# Substitutions in an antibody Fv against a DUF465 protein

The target is a DUF465 domain-containing protein from Alphaproteobacteria.

Target sequence: MNKRSDLAMANEDVLRVELEVFRREHRDLDEAIEALEEKGTADALTIRRLKKQKLVLKDKIALIEDRLLPDIIA

Starting Fv, with heavy (H:) and light (L:) chains each numbered sequentially: VH: QVQLVQSGAEVKKPGASVKVSCKASGEIPTTSAFNWMRQAPGQGLEWMGWIIVIFDLAKYADKFQGRVTFTLDTSISTAYMELSRLRSDDTAVYYCARSKFFGGELEYWGQGTLVTVSS VL: DVVMTQSPLSLPVTLGQPASISCRSSQSVQGSKGTNWLHWYLQKPGQSPQLLIYKASNRASGVPDRFSGSGSGTDFTLKISRVEAEDVGVYYCMQTLGLPPTFGQGTKLEIK

Every structure here is predicted, and every verdict on binding is computed from those models rather than measured.

## L:tryptophan 37 to glutamine

Does the mutant with L:tryptophan 37 changed to glutamine outperform the starting design, our first reference? No, it is predicted to bind less well. L:Trp37, a framework residue, lies against Ala35 and Lys39 of the target, whose residues carry no prefix here. With glutamine, the complex cannot be modelled confidently, so we can only infer that this stretch of helix prefers a broad ring to a flexible amide.

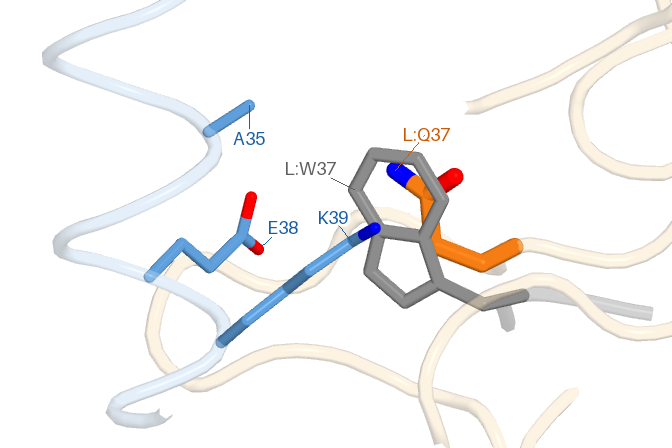
L:tryptophan 37 to glutamine, with the old side chain gray, the new one orange, and target Ala35, Glu38 and Lys39 blue. Only one of the repeated predictions is pictured each time, with dashes for its possible hydrogen bonds; the description keeps to bonds found in a majority of the models.

## H:threonine 31 to arginine

Would you expect H:threonine 31 to arginine to improve, impair or maintain binding? It likely impairs it, the prediction says. In CDR-H1, H:Thr31 hydrogen-bonds to Asp28 and rests against Asp28 and Leu29. Arginine beside an aspartate suggests a salt bridge, yet no reliable pose emerges. Perhaps the long side chain cannot fit where the short one sits. Threonine stays.

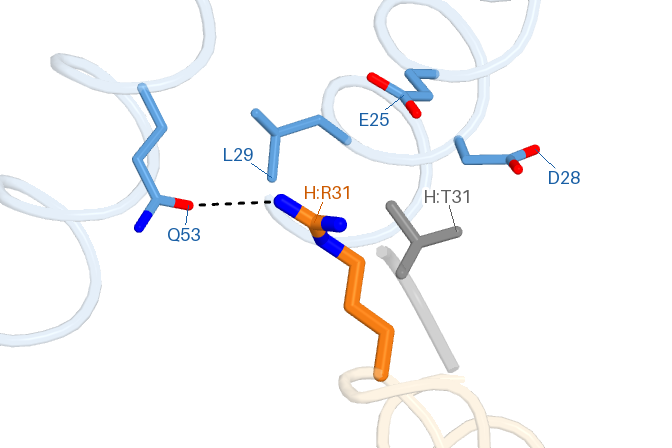
H:threonine 31 to arginine, with target Glu25, Asp28, Leu29 and Gln53.

## H:phenylalanine 55 to tryptophan

What is your best estimate: does H:phenylalanine 55 to tryptophan strengthen, weaken or preserve binding? It preserves it, by the computed estimate. This CDR-H2 phenylalanine leans on Arg49 and Leu50, while tryptophan keeps Leu50 and exchanges Arg49 for Thr46. The larger ring seems to trade one patch of helix for another, and the reference is unchanged.

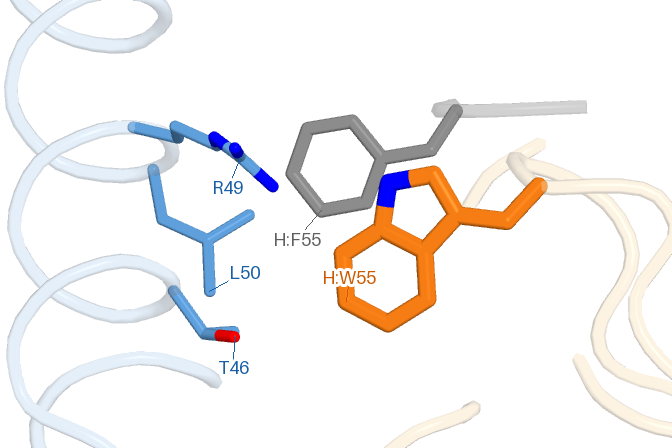
H:phenylalanine 55 to tryptophan, beside target Thr46, Arg49 and Leu50.

## H:phenylalanine 101 to tryptophan

Is H:phenylalanine 101 to tryptophan predicted to strengthen or weaken binding? Neither; predicted binding stays about the same. In CDR-H3, H:Phe101 covers the nonpolar Ala32, Leu36 and Leu50, whereas tryptophan meets Ala32, Ala35 and Lys39.

The H:Gly103 backbone gains a hydrogen bond to Lys39, and L:Lys33 gains a salt bridge to Glu34, but H:Phe102 loses its packing against Glu31, Ala32 and Ala35. Gains and losses plausibly cancel, and phenylalanine remains.

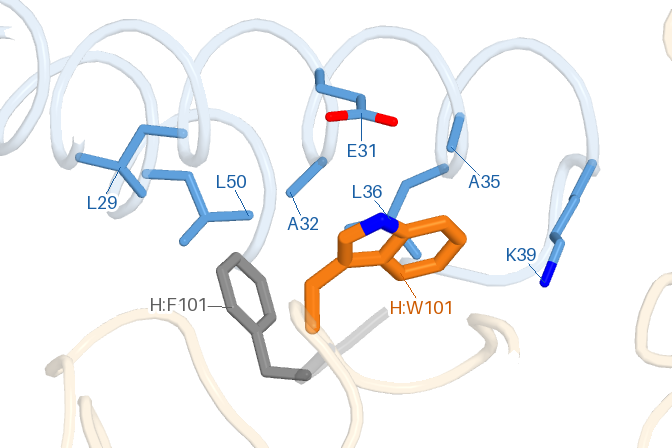
H:phenylalanine 101 to tryptophan, among target residues including Ala32, Ala35, Leu36, Lys39 and Leu50.

## H:phenylalanine 55 to valine, H:phenylalanine 101 to tyrosine and L:serine 32 to arginine

How do H:phenylalanine 55 to valine, H:phenylalanine 101 to tyrosine and L:serine 32 to arginine together alter the interaction? The predicted interaction is diminished. In the reference, both phenylalanines touch Leu50, and L:Ser32 of CDR-L1 hydrogen-bonds to the backbone of Glu38. The mutant's placement is too uncertain to show what replaces these contacts. Poorer hydrophobic packing is one possible cause, but we cannot blame any single substitution, and none is kept.

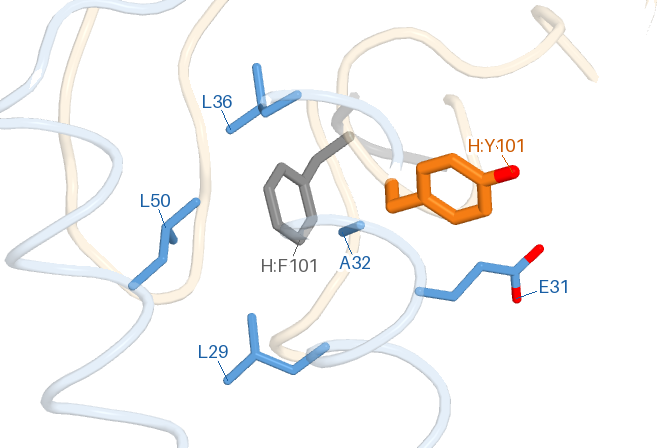
H:phenylalanine 101 to tyrosine, with target Leu29, Glu31, Ala32, Leu36 and Leu50.

## H:phenylalanine 102 to tyrosine

Is H:phenylalanine 102 to tyrosine affinity-enhancing, affinity-reducing or affinity-neutral? It is affinity-enhancing, as modelled. Either ring at this CDR-H3 position lies along Glu31, Ala32, Ala35 and Leu36, with its backbone bonded to Lys39. Tyrosine adds a hydrogen bond to Glu31, so its hydroxyl probably helps by reaching a carboxylate while the ring keeps its packing.

Nearby, H:Gly103 gains a backbone hydrogen bond to Lys39, while H:Lys100 loses its salt bridge to Glu31 and H:Phe101 leaves Ala32. This mutant becomes the reference.

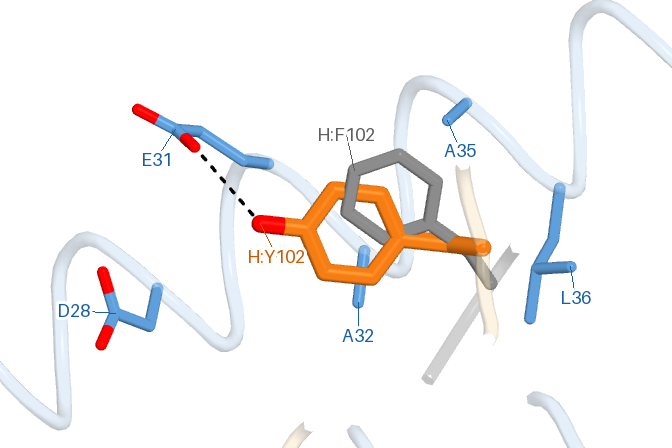
H:phenylalanine 102 to tyrosine, with target Asp28, Glu31, Ala32, Ala35 and Leu36.

## H:phenylalanine 55 to isoleucine

Does the mutant with H:phenylalanine 55 changed to isoleucine outperform this reference? No, it is predicted to underperform. The ring now spans Thr46, Arg49 and Leu50. Isoleucine keeps Thr46 and Arg49, adding a backbone hydrogen bond to the latter, but lets go of Leu50.

Elsewhere, H:Ile54 meets Leu29, H:Leu57 meets Leu45 and H:Lys59 forms a salt bridge with Asp43, while the bond from H:Tyr102 to Glu31 disappears. The new contacts apparently fail to repay the losses, so phenylalanine stays.

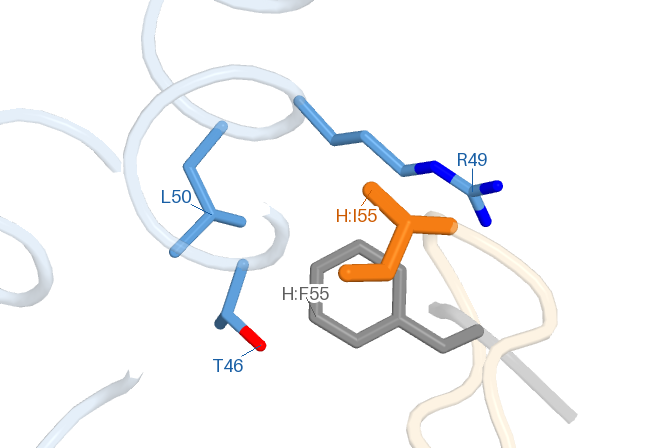
H:phenylalanine 55 to isoleucine, beside target Thr46, Arg49 and Leu50.

## L:glycine 34 to leucine

Should we expect L:glycine 34 to leucine to improve, impair or maintain binding? It likely maintains predicted binding. This CDR-L1 glycine hydrogen-bonds to Glu38 through its backbone, whereas leucine only grazes that residue. A hydrophobic side chain presumably offers a glutamate little, though the contacts do not explain why the looser contact costs nothing. Glycine is retained.

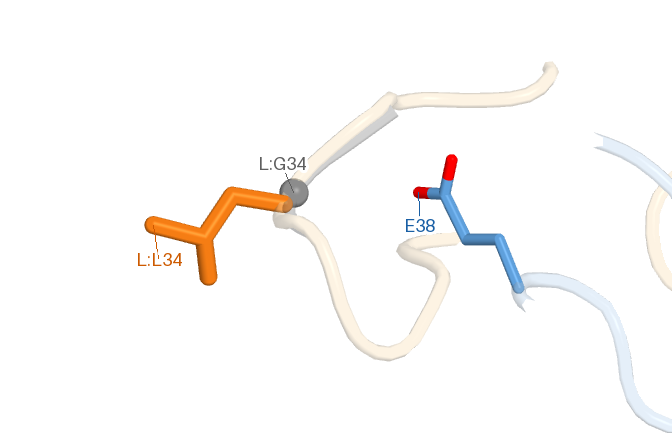
L:glycine 34 to leucine, near target Glu38.

## L:threonine 96 to tryptophan

Can you estimate whether L:threonine 96 to tryptophan strengthens, weakens or preserves binding? It weakens it, by this prediction. Both residues bond to Lys39 through the CDR-L3 backbone, so the big ring adds no target contact of its own. H:Phe101 regains Ala32, but H:Gly103 loses its bond to Lys39. The bulk may disturb CDR-H3, and the substitution is dropped.

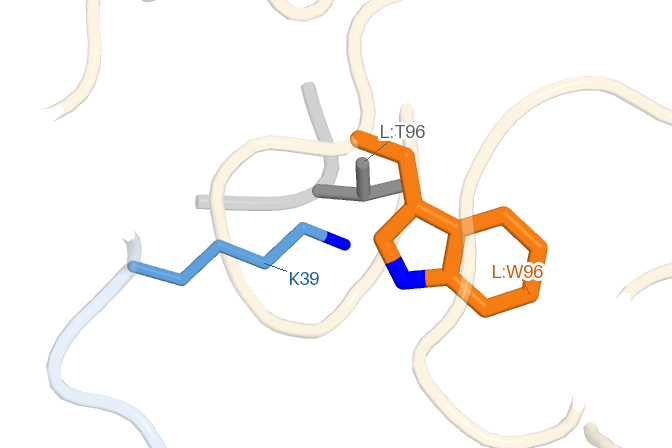
L:threonine 96 to tryptophan, near target Lys39.

## H:glycine 103 to threonine

Is H:glycine 103 to threonine predicted to strengthen or weaken binding? It is predicted to strengthen it. The backbone hydrogen bond to Lys39 persists, and the only other change is that H:Phe55 slips off Thr46, so the contacts leave the gain unexplained. Threonine may stiffen CDR-H3, since it allows fewer backbone shapes than glycine. It joins H:Tyr102 in the reference.

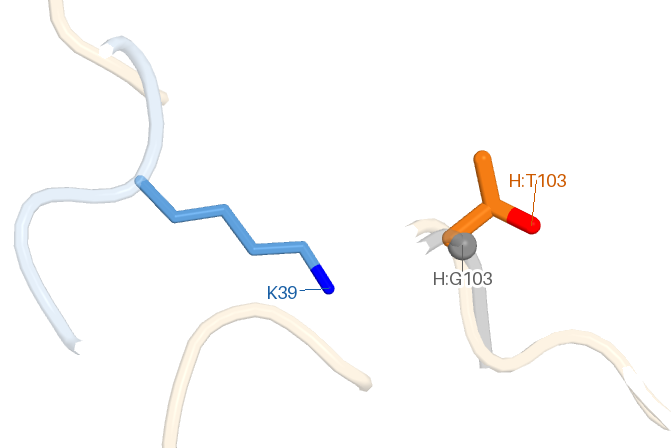
H:glycine 103 to threonine, with target Lys39.

## H:isoleucine 54 to leucine

How does H:isoleucine 54 to leucine alter the interaction? It leaves the modelled interaction essentially unaltered. Both isomers merely brush Leu29, Leu50 and Gln53 from CDR-H2. With so loose a fit, moving the side chain's branch probably matters little. Isoleucine stays.

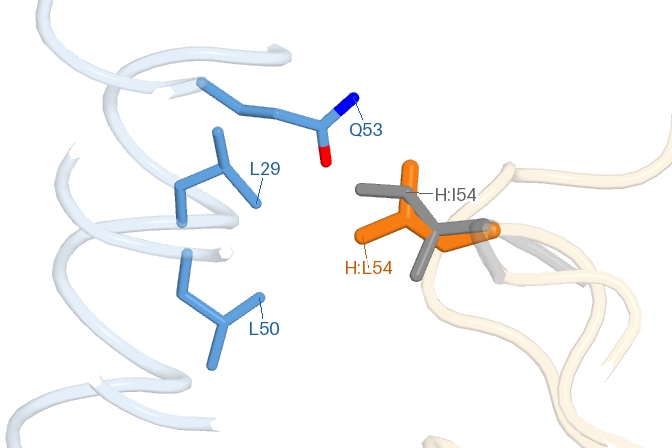
H:isoleucine 54 to leucine, with target Leu29, Leu50 and Gln53.

## H:threonine 30 to isoleucine, H:threonine 31 to valine and L:tryptophan 37 to tyrosine

Taken together, are H:threonine 30 to isoleucine, H:threonine 31 to valine and L:tryptophan 37 to tyrosine affinity-enhancing, affinity-reducing or affinity-neutral? They are predicted to be affinity-enhancing. In CDR-H1, H:Thr30 has no lasting contact, but isoleucine reaches Glu25 and Leu29. H:Val31 sits against Asp28, as the similarly shaped threonine does. L:Tyr37 gives up Ala35, keeps Lys39, and both touches and hydrogen-bonds to Glu38.

Meanwhile, H:Ile54 settles onto Leu29 and Gln53, H:Phe101 returns to Ala32, and H:Thr103 loses its backbone bond to Lys39. Better burial of Leu29 is a reasonable guess, but this mutant alone cannot divide the credit. All three substitutions enter the reference.

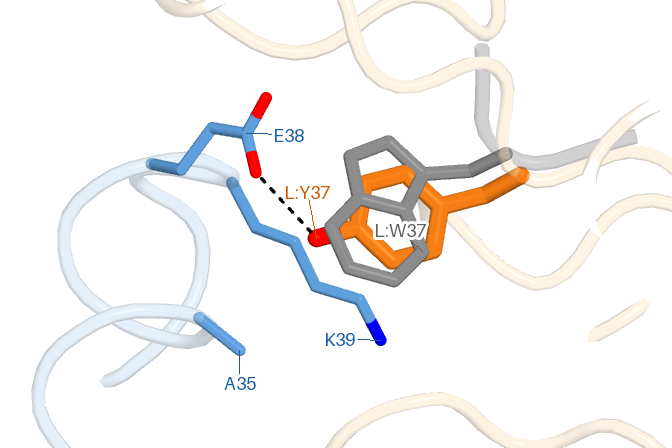
L:tryptophan 37 to tyrosine, with target Ala35, Glu38 and Lys39.

## L:leucine 97 to phenylalanine

Does the mutant with L:leucine 97 changed to phenylalanine outperform the reference? No, they are predicted to perform alike. Either CDR-L3 side chain rests on Lys39. Lysine has a long hydrocarbon stem, and leucine may already cover what is within reach. The reference keeps leucine.

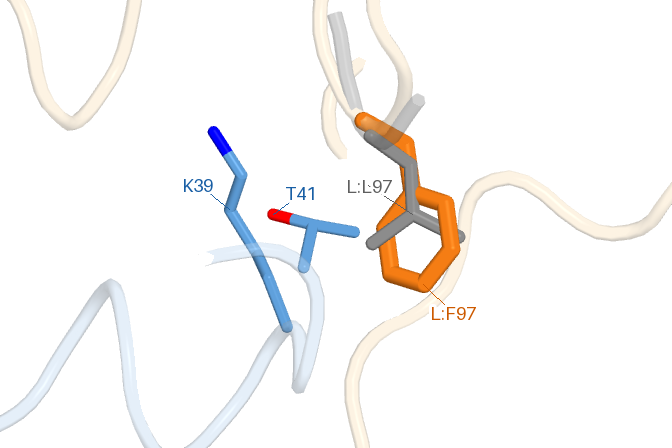
L:leucine 97 to phenylalanine, beside target Lys39 and Thr41.

## L:tyrosine 37 to tryptophan

Do you expect L:tyrosine 37 to tryptophan to improve, impair or maintain binding? It likely maintains it, according to the model. Tryptophan surrenders the Glu38 contacts, recovers Ala35 and keeps Lys39. L:Leu97 gains a backbone hydrogen bond to Thr41, and H:Ile54 parts from Gln53.

This reversal isolates one member of the earlier triple substitution. Since either ring serves, that gain probably comes from the CDR-H1 pair, whose separate effects remain unknown. Tyrosine stays.

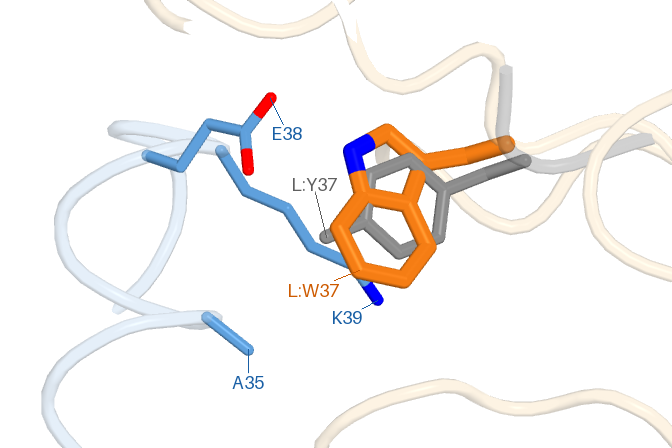
L:tyrosine 37 to tryptophan, with target Ala35, Glu38 and Lys39.

## L:serine 32 to asparagine

By your best estimate, does L:serine 32 to asparagine strengthen, weaken or preserve binding? It preserves it, as computed. Asparagine keeps serine's hydrogen bonds to the Glu38 backbone, bonds to the Glu37 backbone as well, and nestles against Glu38. However, H:Ile54 loses Leu29. Polar bonds compete with water, so these additions may be worth little. Serine remains.

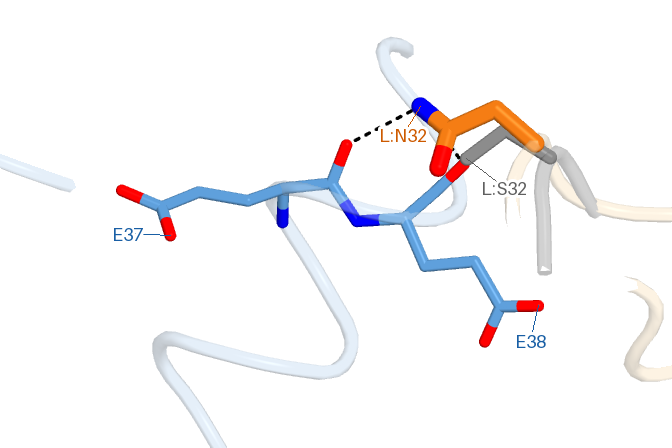
L:serine 32 to asparagine, near target Glu37 and Glu38.

## The resulting design

The best design overall carries H:Ile30, H:Val31, H:Tyr102, H:Thr103 and L:Tyr37. It is predicted to bind far better than the start, and its interface is modelled with confidence.

Final sequence: VH: QVQLVQSGAEVKKPGASVKVSCKASGEIPIVSAFNWMRQAPGQGLEWMGWIIVIFDLAKYADKFQGRVTFTLDTSISTAYMELSRLRSDDTAVYYCARSKFYTGELEYWGQGTLVTVSS VL: DVVMTQSPLSLPVTLGQPASISCRSSQSVQGSKGTNYLHWYLQKPGQSPQLLIYKASNRASGVPDRFSGSGSGTDFTLKISRVEAEDVGVYYCMQTLGLPPTFGQGTKLEIK

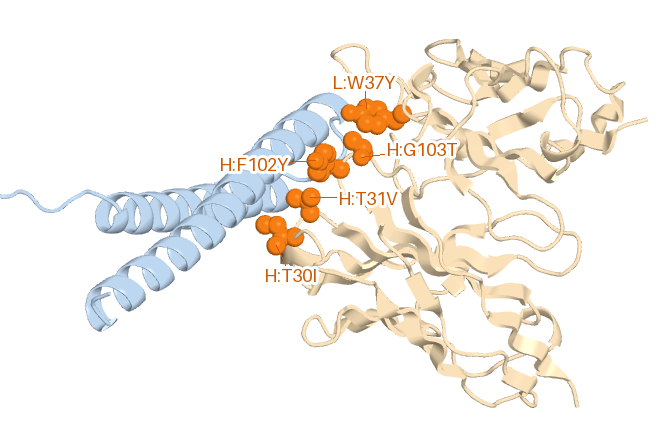
The final complex, with the target pale blue, the binder pale orange, and side chains that differ from the start as orange spheres.

## What does this target want from a binder?

The predictions favor aromatic rings over the nonpolar helical surface formed by Ala32, Ala35, Leu36 and Leu50. H:Tyr102 combines that packing with a hydrogen bond to Glu31. At H:55 and H:101, phenylalanine suffices and tryptophan brings no advantage. Around Glu25, Asp28 and Leu29, they favor the compact hydrophobic pair H:Ile30 and H:Val31. H:Glu27 lies close to the like-charged Glu25, a possible liability that remains untested.

At Glu38 and Lys39, the modelled grip draws largely on backbone hydrogen bonds, from L:32 through L:35 to the glutamate and from L:Thr96 and H:Tyr102 to the lysine. Beside them, L:37 does well with tyrosine or tryptophan, and H:103 does better with threonine than glycine. Larger side chains at L:32, L:34 and L:97 bring no predicted gain.

The predictions argue against glutamine at L:37, arginine at H:31, isoleucine at H:55 and tryptophan at L:96. They favor keeping the rings that already lie against the helices, and avoiding bulk where a short side chain fits.